The binder covers a surface of a zinc finger ZPR1-type domain-containing protein from Thermoproteota that is made of two helices, the acidic loop joining them and a neighbouring strand. The binder is a nanobody (VHH), numbered sequentially along its chain rather than by an antibody scheme. All structures here are predicted, and every verdict on binding is computed from their interfaces, not measured.

Target sequence: MQSTDIDAREPQKINEMIIECPVCKEKSLKIEDYLYNMPIIGKVILTSGKCSTCGYKFNDVRLAEAGKPRKLVLKIERPEDLNALVVRASSASILIPELDLSMIPGPASEGFITTVEGVLERFLEAVDAACADPEADKTACEKARNMIEEAKQGKRKFTLVIVDPEGVSAIVSDKAREEPVSKEELAKLGYIVAED

Starting nanobody: EVQLVESGGGLVQPGRSLTLSCAASGFTVIFFYMGWYRQAPGKQRELVAAISYDDIDYADSVKGRFTISRDNAKNSIYLQMNSLRPEDTALYYCARGRRVGGEVEIFYWGQGTQVTVSS

Structure prediction before any mutation:
């Protein structure tokens, strides 16, 4: 397994600003953007924010070179496919149709870099949180957990789909494919789509 | 807060189709038993269709004509109603519950959407 997926070169700060914090409403949220040239992935922009008043913080990541709306598809057919790197910008949706899983961006969405297995871990954490509700259907929760665990173990094939209307997300794999994304698909995912 | 908002009801002629939608908020639909129920005037509320993760169930009277589905990205469930008959006329409710030992408990109901099938 190859280690170093991130260039050891120091990130370069390219922007800094202070804006209103969405939590406490004070003008004390410091936003910093860093340009970073990562091995294999290429140039990314890392964004961090921290409110000096209430402690709210967030992180985001995106490819430095934006493009047209993108739909990225990777079929996970073998255990080694789980090691593919994923750059998910906060604008992107992640879908796993066979497991009926989706991660749709909202106001508090964050970007991240992880592996396909790491994406599954994030889904598992979300399942555990939702299923802590005593009114949740135990059978549905057990099935969802089992499906994700089998997928993490390489025992279940699935398709990873990333839809990013800003074109700043990536799946790093020779097997990854880019497919057209329609206005209808974007609308179904809740994105605002201009007529023109 | 848990909310269930039905839409898509209306007046239609026999033999036609309608799609009902239920938008959910405050919870994730895939982890709950979700169903469509209906109540005609003077009758008890009855199950029409239900979905829980990958399990789907239909009332005998609607099998082959109605299809329940779920869109996890929109956190919604749907009821596609084809070949509508006058006896399908009812107030249709979206419902959330759970299965316990083969029994279904419903904890939340939507406000309902009226479906009227007549000439």
């Amino acid at each position: 397994m190859q280690s170093t997926d991130i260039d050891a070169r120091e990130p370069q700060k390219i922007n800094e600003m202070i804006i209103e914090c969405p939590v406490c409403k004070e003008k004390s949220l410091k936003i910093e953007d860093y340009l970073y040239n990562m091995p294999i992935i290429g140039k990314v922009i890392l964004t961090s924010g921290k409110c000096s008043t209430c402690g709210y913080k967030f992180n985001d990541v995106r490819l430095a070179e934006a493009g047209k709306p993108r739909k990225l598809v990777l079929k996970i057919e073998r255990p080694e496919d789980l090691n593919a790197l994923v750059v998910r910008a906060s604008s992107a949706s992640i879908l796993i149709p066979e497991l009926d899983l989706s991660m749709i961006p909202g106001p508090a969405s964050e970007g991240f870099i992880t592996t396909v297995e790491g994406v599954l871990e994030r889904f598992l954490e979300a399942v555990d949180a939702a299923c802590a509700d005593p009114e949740a259907d135990k059978t549905a929760c057990e099935k969802a957990r089992n499906m994700i665990e089998e997928a993490k173990q390489g025992k279940r094939k699935f398709t990873l789909v990333i839809v990013d209307p800003e074109g700043v997300s990536a799946i790093v794999s020779d097997k990854a494919r880019e497919e057209p994304v329609s206005k209808e698909e974007l609308a179904k995912l809740g994105y605002i789509v201009a007529e023109d | 807060e848990v909310q269930l908002v039905e839409s898509g009801g209306g007046l239609v002629q026999p033999g036609r189709s309608l799609t009902l939608s239920c938008a959910a908020s405050g919870f994730t639909v895939i982890f709950f038993y979700m169903g469509w129920y209906r109540q005609a005037p003077g009758k008890q509320r009855e199950l029409v269709a239900a979905i829980s993760y990958d399990d789907i169930d239909y009332a005998d009277s609607v099998k082959g004509r109605f299809t329940i589905s779920r869109d996890n990205a929109k956190n919604s469930i749907y009821l596609q109603m084809n070949s509508l008959r006058p006896e399908d006329t009812a107030l249709y409710y979206c419902a959330r519950g759970r299965r316990v030992g083969g029994e279904v408990e419903i904890f939340y109901w939507g406000q309902g959407t009226q479906v009227t099938v007549s000439s």

Each variant is built on and compared with the template, the best design so far, which is initially the starting nanobody. Mutations are always in the binder, and target residues are marked as such.

The first variant, p.Arg98Met + p.Arg99Gln, changes two CDR3 arginines. Arg98 hydrogen-bonds to the backbone of target Pro134 and rests against target Glu135, while Arg99 forms a salt bridge with target Asp137 and touches target Thr139. Predicted affinity decreases sharply, and the binder cannot be placed reliably. Losing two positive charges beside an acidic loop is a plausible cause.

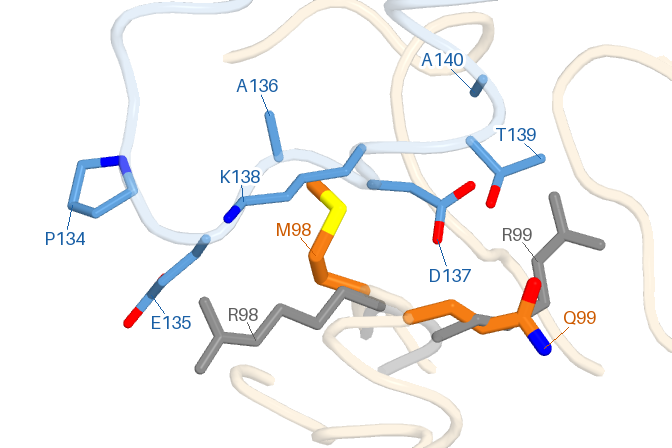
The p.Arg98Met + p.Arg99Gln variant is laid onto the template's pose beside target Pro134 to Ala140, with old side chains gray, new ones orange and target residues blue. The close-ups each come from a single predicted structure, whose polar contacts are dashed; some don't hold up in repeat predictions, and the text doesn't count them.

In p.Arg98Trp + p.Phe107Ala, both replaced CDR3 residues lie against target Glu135. Predicted binding is greatly reduced. No dependable binding geometry emerges, and this pair alone cannot show which mutation is responsible.

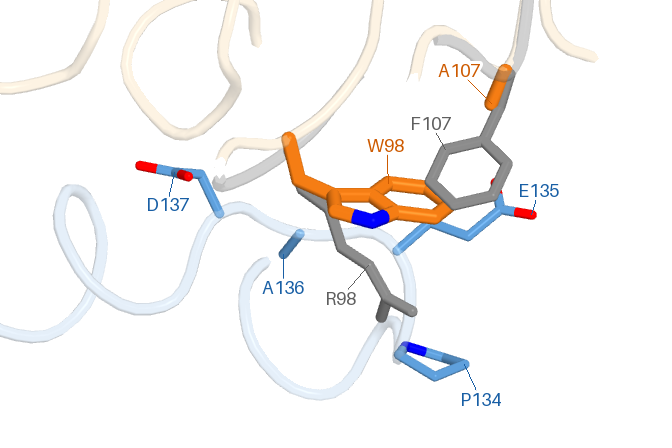
The p.Arg98Trp + p.Phe107Ala variant is overlaid on the template's pose near target Pro134 to Asp137.

On its own, p.Arg98Trp replaces the arginine touching target Pro134 and Glu135 while keeping Phe107. It is predicted to be very damaging, again leaving the pose uncertain. This mutation therefore suffices for a large loss, perhaps because a bulky neutral ring suits the acidic loop less than a flexible, positive side chain.

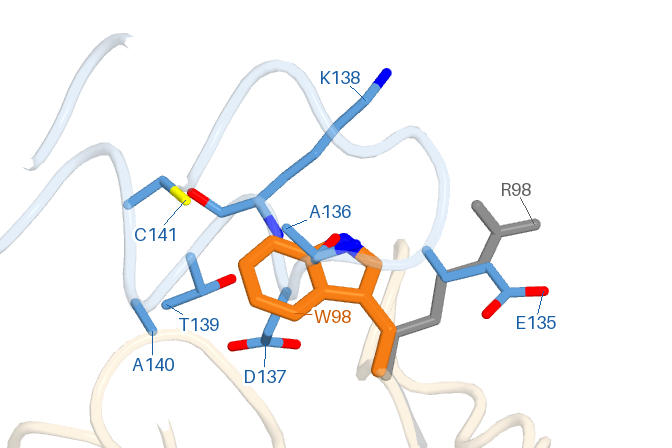
Here p.Arg98Trp is superimposed on the template's pose, with target Glu135 to Cys141.

The mutation p.Gly97His adds a side chain to a CDR3 glycine that only grazes target Glu135. Predicted affinity is lower, with no trustworthy placement of the binder. So faint a contact explains little, though glycine may allow a loop shape that histidine disfavors.

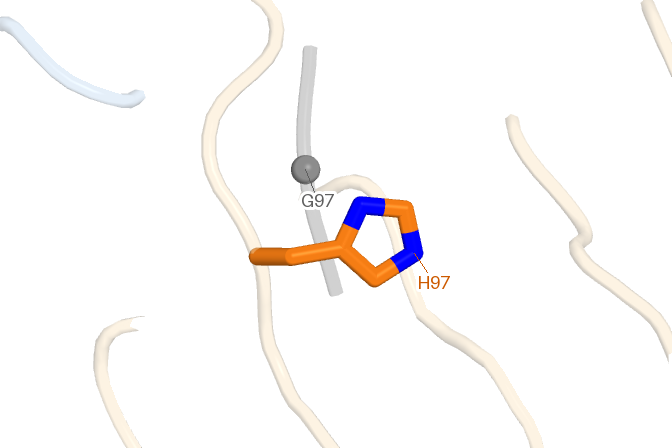
The site of p.Gly97His is shown, with no target residue near enough to draw.

Next is p.Phe31His + p.Asp54Thr. Phe31 in CDR1 sits among target Val127, Ala130, Cys131, Cys141 and Ala144, and shares a backbone hydrogen bond with target Asp137. Asp54 in CDR2 forms a salt bridge with target Lys143. Predicted affinity is far lower, and the complex is poorly defined. A polar ring in a hydrophobic pocket and a lost charge pair could each contribute.

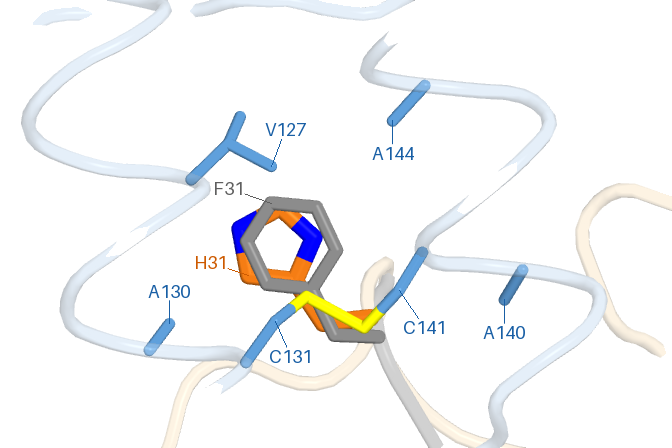
The p.Phe31His mutation is laid onto the template's pose among target Val127, Ala130, Cys131, Cys141 and Ala144.

With p.Phe31Trp + p.Arg96Ser, the ring in that same pocket grows, and CDR3 gives up the arginine that pairs with target Glu135. The combination is predicted to be severely damaging, and its contacts cannot be assigned. Tryptophan may crowd the space between the helices, the salt bridge may be needed, or both.

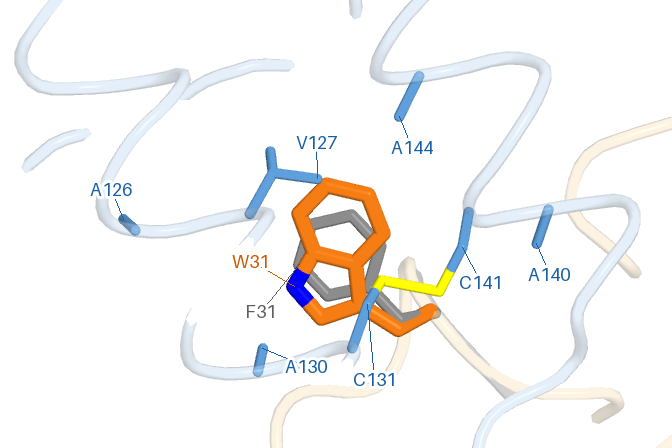
An overlay on the template's pose shows p.Phe31Trp with target Val127, Ala130, Cys131, Cys141 and Ala144.

The CDR2 mutation p.Tyr53Phe removes a hydroxyl. Tyr53 hydrogen-bonds to the backbone of target Leu99 and lies against target Ala140, Lys143, Ala144 and Met147. Predicted affinity increases, and this variant becomes the template. Phe53 keeps the helix contacts without the hydrogen bond, while binder Ile30 loses its contact with target Asp100. Ring packing appears to matter more than the hydroxyl, although the contacts do not explain the gain itself.

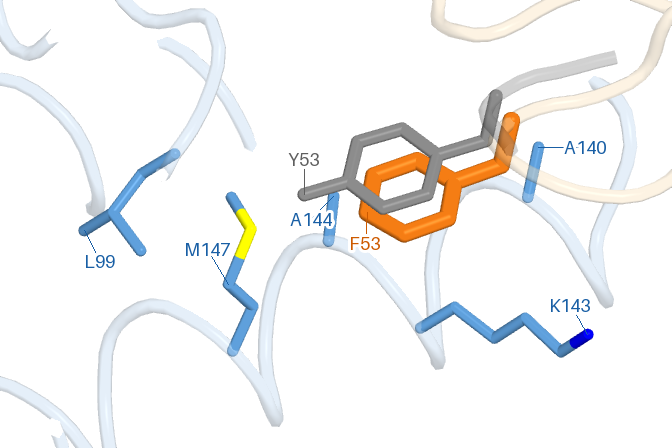
The p.Tyr53Phe site is shown with target Leu99, Ala140, Lys143, Ala144 and Met147.

In p.Ser52Tyr + p.Arg98His, CDR2 loses a serine that hydrogen-bonds to target Asp137. Arg98 in this template touches that aspartate too, along with target Pro134 and Glu135. Predicted binding is strongly reduced, and no convincing pose is found. Tyrosine may be too large here, and histidine, shorter and mostly neutral, may be a poor substitute for arginine.

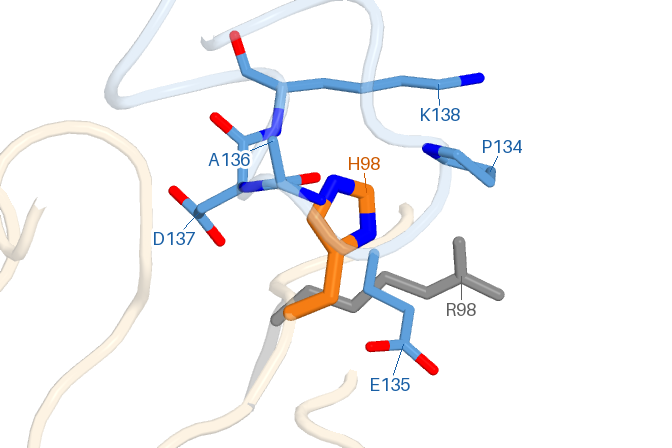
The p.Arg98His mutation is placed on the template's pose beside target Pro134 to Lys138.

The pair p.Arg99Gln + p.Phe107Leu alters Arg99, which now makes a backbone hydrogen bond to target Asp137 and touches target Thr139, and Phe107, which leans on target Glu135. Predicted affinity decreases. Leu107 keeps the glutamate contact, but Gln99 finds no lasting partner. Binder Phe31 gains a contact with target Ala140, while the hydrogen bonds from Ser52 to target Asp137 and from Arg98 to target Pro134 disappear, as does the salt bridge from Asp55 to target Lys143. This thinning of the polar network probably accounts for the loss.

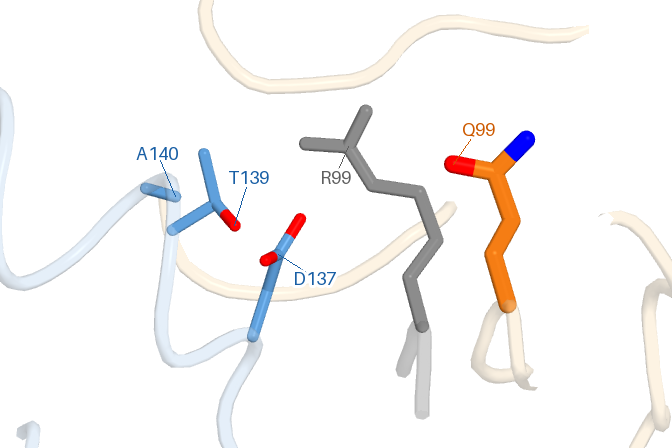
The p.Arg99Gln site appears with target Asp137, Thr139 and Ala140.

In CDR1, p.Phe32Leu replaces a ring resting on target Asp133, Glu135 and Ala136. Predicted binding is reduced. The nanobody adopts a different pose, in which Leu32 meets target Asp100 and Ser102 on the strand. The broad phenylalanine ring may help hold the binder in register with the loop.

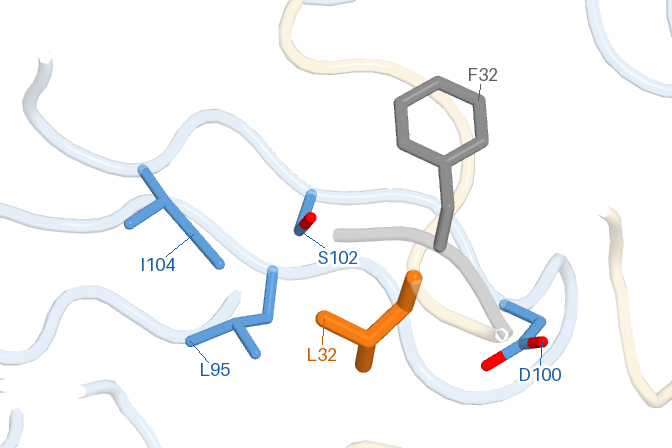
For p.Phe32Leu, the template is laid onto the new pose near target Leu95, Asp100, Ser102 and Ile104.

The mutation p.Asp54Glu lengthens an acidic partner of target Lys143 by one methylene group. Predicted affinity is much lower, and the binder's position becomes uncertain. Because the charge is unchanged, side-chain reach or the local shape of CDR2 probably matters.

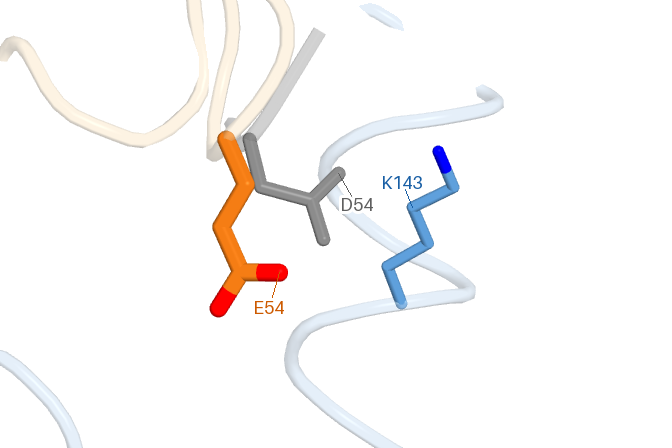
The p.Asp54Glu site is drawn with target Lys143.

Next door, p.Asp55Gln swaps the other aspartate paired with target Lys143 for a longer, neutral amide. This is predicted to be highly damaging, with no reliable interface to inspect. The lysine may favor two short acidic partners, though charge and length change together here.

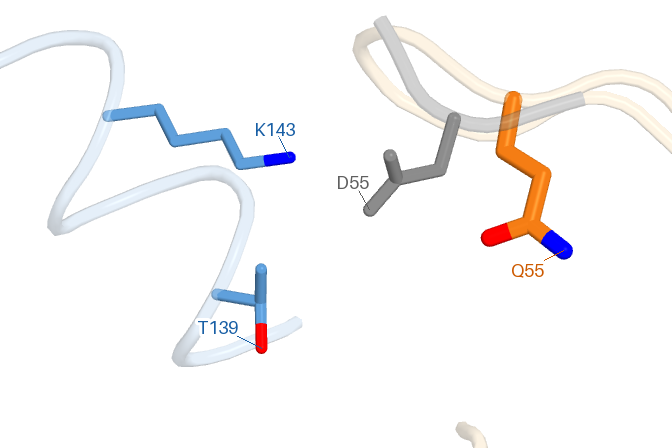
The p.Asp55Gln site is drawn with target Thr139 and Lys143.

With p.Ile30Tyr, an aromatic ring replaces a CDR1 residue that just brushes target Ala140. Predicted affinity decreases steeply, and the pose is unresolved. The old contact does not explain this, but tyrosine might crowd the interface or disturb the loop carrying Phe31.

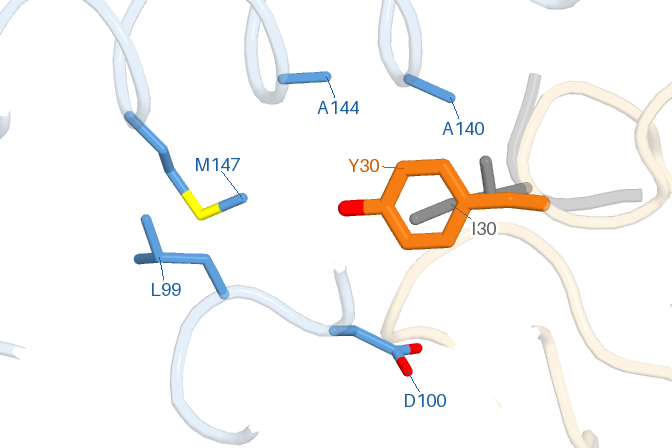
The p.Ile30Tyr site appears with target Leu99, Asp100, Ala140, Ala144 and Met147.

The variant p.Phe32Arg puts a positive charge where the ring meets target Asp133, Glu135 and Ala136. Predicted binding is drastically reduced, and no clear pose remains. Together with the leucine result, this suggests that the position needs a flat aromatic surface, even though its neighbours on the target are acidic.

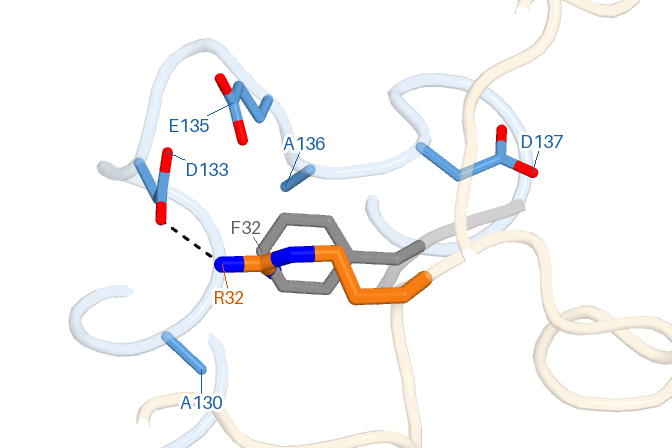
The p.Phe32Arg site is shown with target Ala130, Asp133, Glu135, Ala136 and Asp137.

All three CDRs change in p.Phe32Lys + p.Phe53Tyr + p.Gly97Asp. Phe32 lies on the target's acidic loop, Phe53 lies on the helix around target Ala144, and Gly97 skims target Glu135. Predicted affinity is far lower, without a credible docking arrangement. Tyr53 fits the starting interface, so the likelier causes are the lost ring at position 32 and a new negative charge near the glutamate, though neither is isolated.

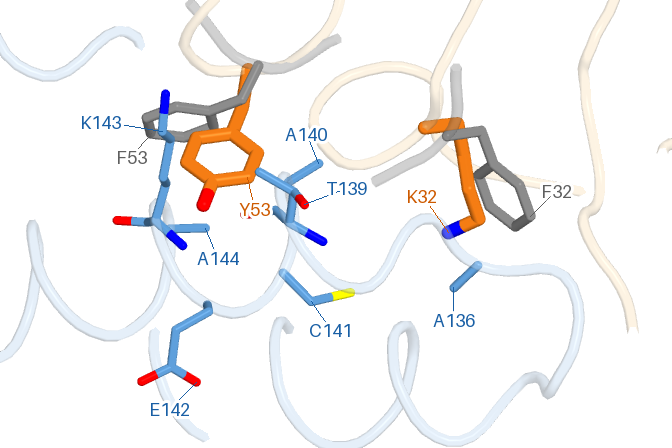
The mutations p.Phe53Tyr + p.Phe32Lys are overlaid on the template's pose with target Ala136 and Thr139 to Ala144.

In p.Ser52Ala + p.Phe107Leu, the serine bonded to target Asp137 loses its hydroxyl, and the ring against target Glu135 becomes aliphatic. The pair is predicted to be advantageous, and both mutations enter the template. Ala52 lightly touches target Asp137 and Ala140, Leu107 retains the glutamate contact, and binder Arg98 loses its contacts with the acidic loop. These changes offer no obvious reason for the gain. Leu107 also occurs in an earlier losing variant, which hints at a benefit from Ala52, but neither mutation is tested alone.

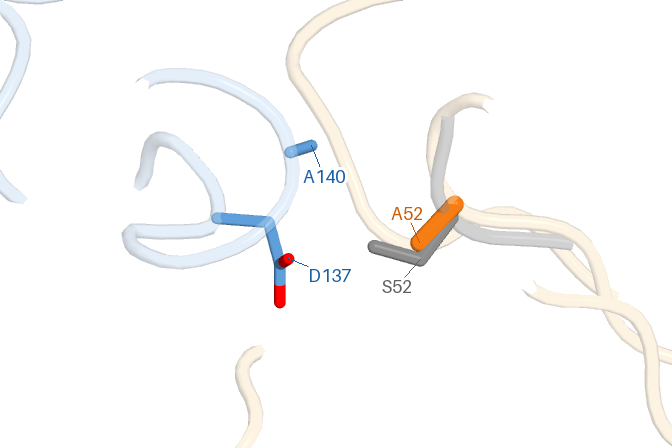
The p.Ser52Ala site is shown with target Asp137 and Ala140.

The variant p.Thr28Pro + p.Phe53Tyr + p.Glu103Arg changes two residues without stable target contacts, Thr28 in CDR1 and Glu103 in CDR3, and returns the hydroxyl to the ring on target Ala140, Lys143, Ala144 and Met147. Predicted binding is improved, and all three mutations are kept. Tyr53 holds the helix contacts, touches target Leu99 and again hydrogen-bonds to its backbone. Pro28 grazes target Ala130, and Arg103 has no consistent partner. Binder Ala52 settles against target Asp137 and Ala73 against target Ile104, while Phe31 loses contact with target Cys141. Proline may stiffen CDR1, and arginine may complement the acidic surface from a distance. Since phenylalanine outranks tyrosine when position 53 changes alone, the restored hydrogen bond cannot simply take the credit.

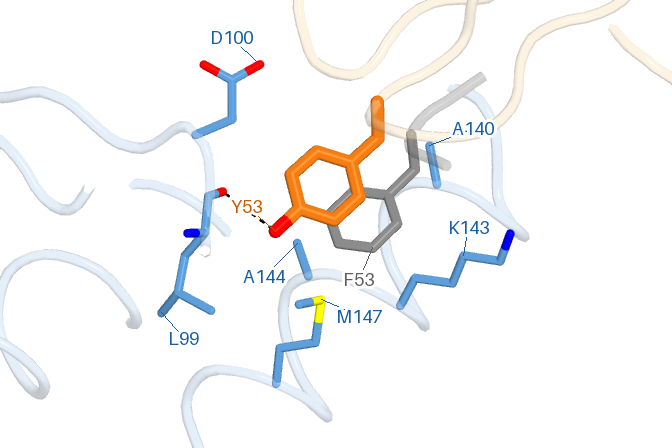
The p.Phe53Tyr site is shown with target Leu99, Asp100, Ala140, Lys143, Ala144 and Met147.

This last template is the best design overall, differing from the start by p.Thr28Pro + p.Ser52Ala + p.Glu103Arg + p.Phe107Leu. Its predicted affinity is much higher than that of the starting nanobody, and its interface is modelled with moderate confidence.

Final nanobody: EVQLVESGGGLVQPGRSLTLSCAASGFPVIFFYMGWYRQAPGKQRELVAAIAYDDIDYADSVKGRFTISRDNAKNSIYLQMNSLRPEDTALYYCARGRRVGGRVEILYWGQGTQVTVSS

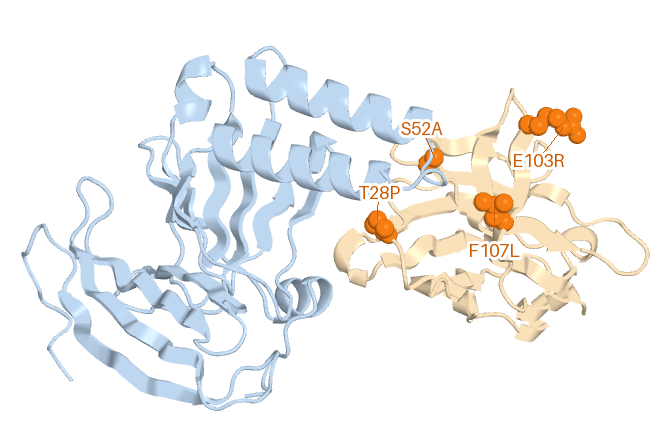
The whole final complex shows the target in pale blue, the binder in pale orange and the side chains that differ from the start as orange spheres.

Against this target, the predictions favor an aromatic core: Phe31 in the hydrophobic pocket between the helices, Phe32 on the acidic loop, and tyrosine or phenylalanine at position 53 beside target Ala144 and Met147. Around it they favor complementary charges, with short aspartates at 54 and 55 near target Lys143, Arg96 facing target Glu135 and Arg99 facing target Asp137. Asp55 and Arg98 are not among the final contacts, but replacing either alone is predicted to be very damaging in earlier templates. The framework adds contacts that no variant tests, from Arg70 and Asn72 to target Asp100 and from Ala73 to target Ile104.

A small residue at 52 together with leucine at 107 suits the modelled interface, as do Pro28 and Arg103 alongside Tyr53. The predictions disfavor leucine or a positive charge at 32, added bulk at 30 or 97, longer side chains at 54 or 55, and removal of the CDR3 arginines. On evidence from combined mutations only, they also argue against replacing Phe31 or enlarging position 52.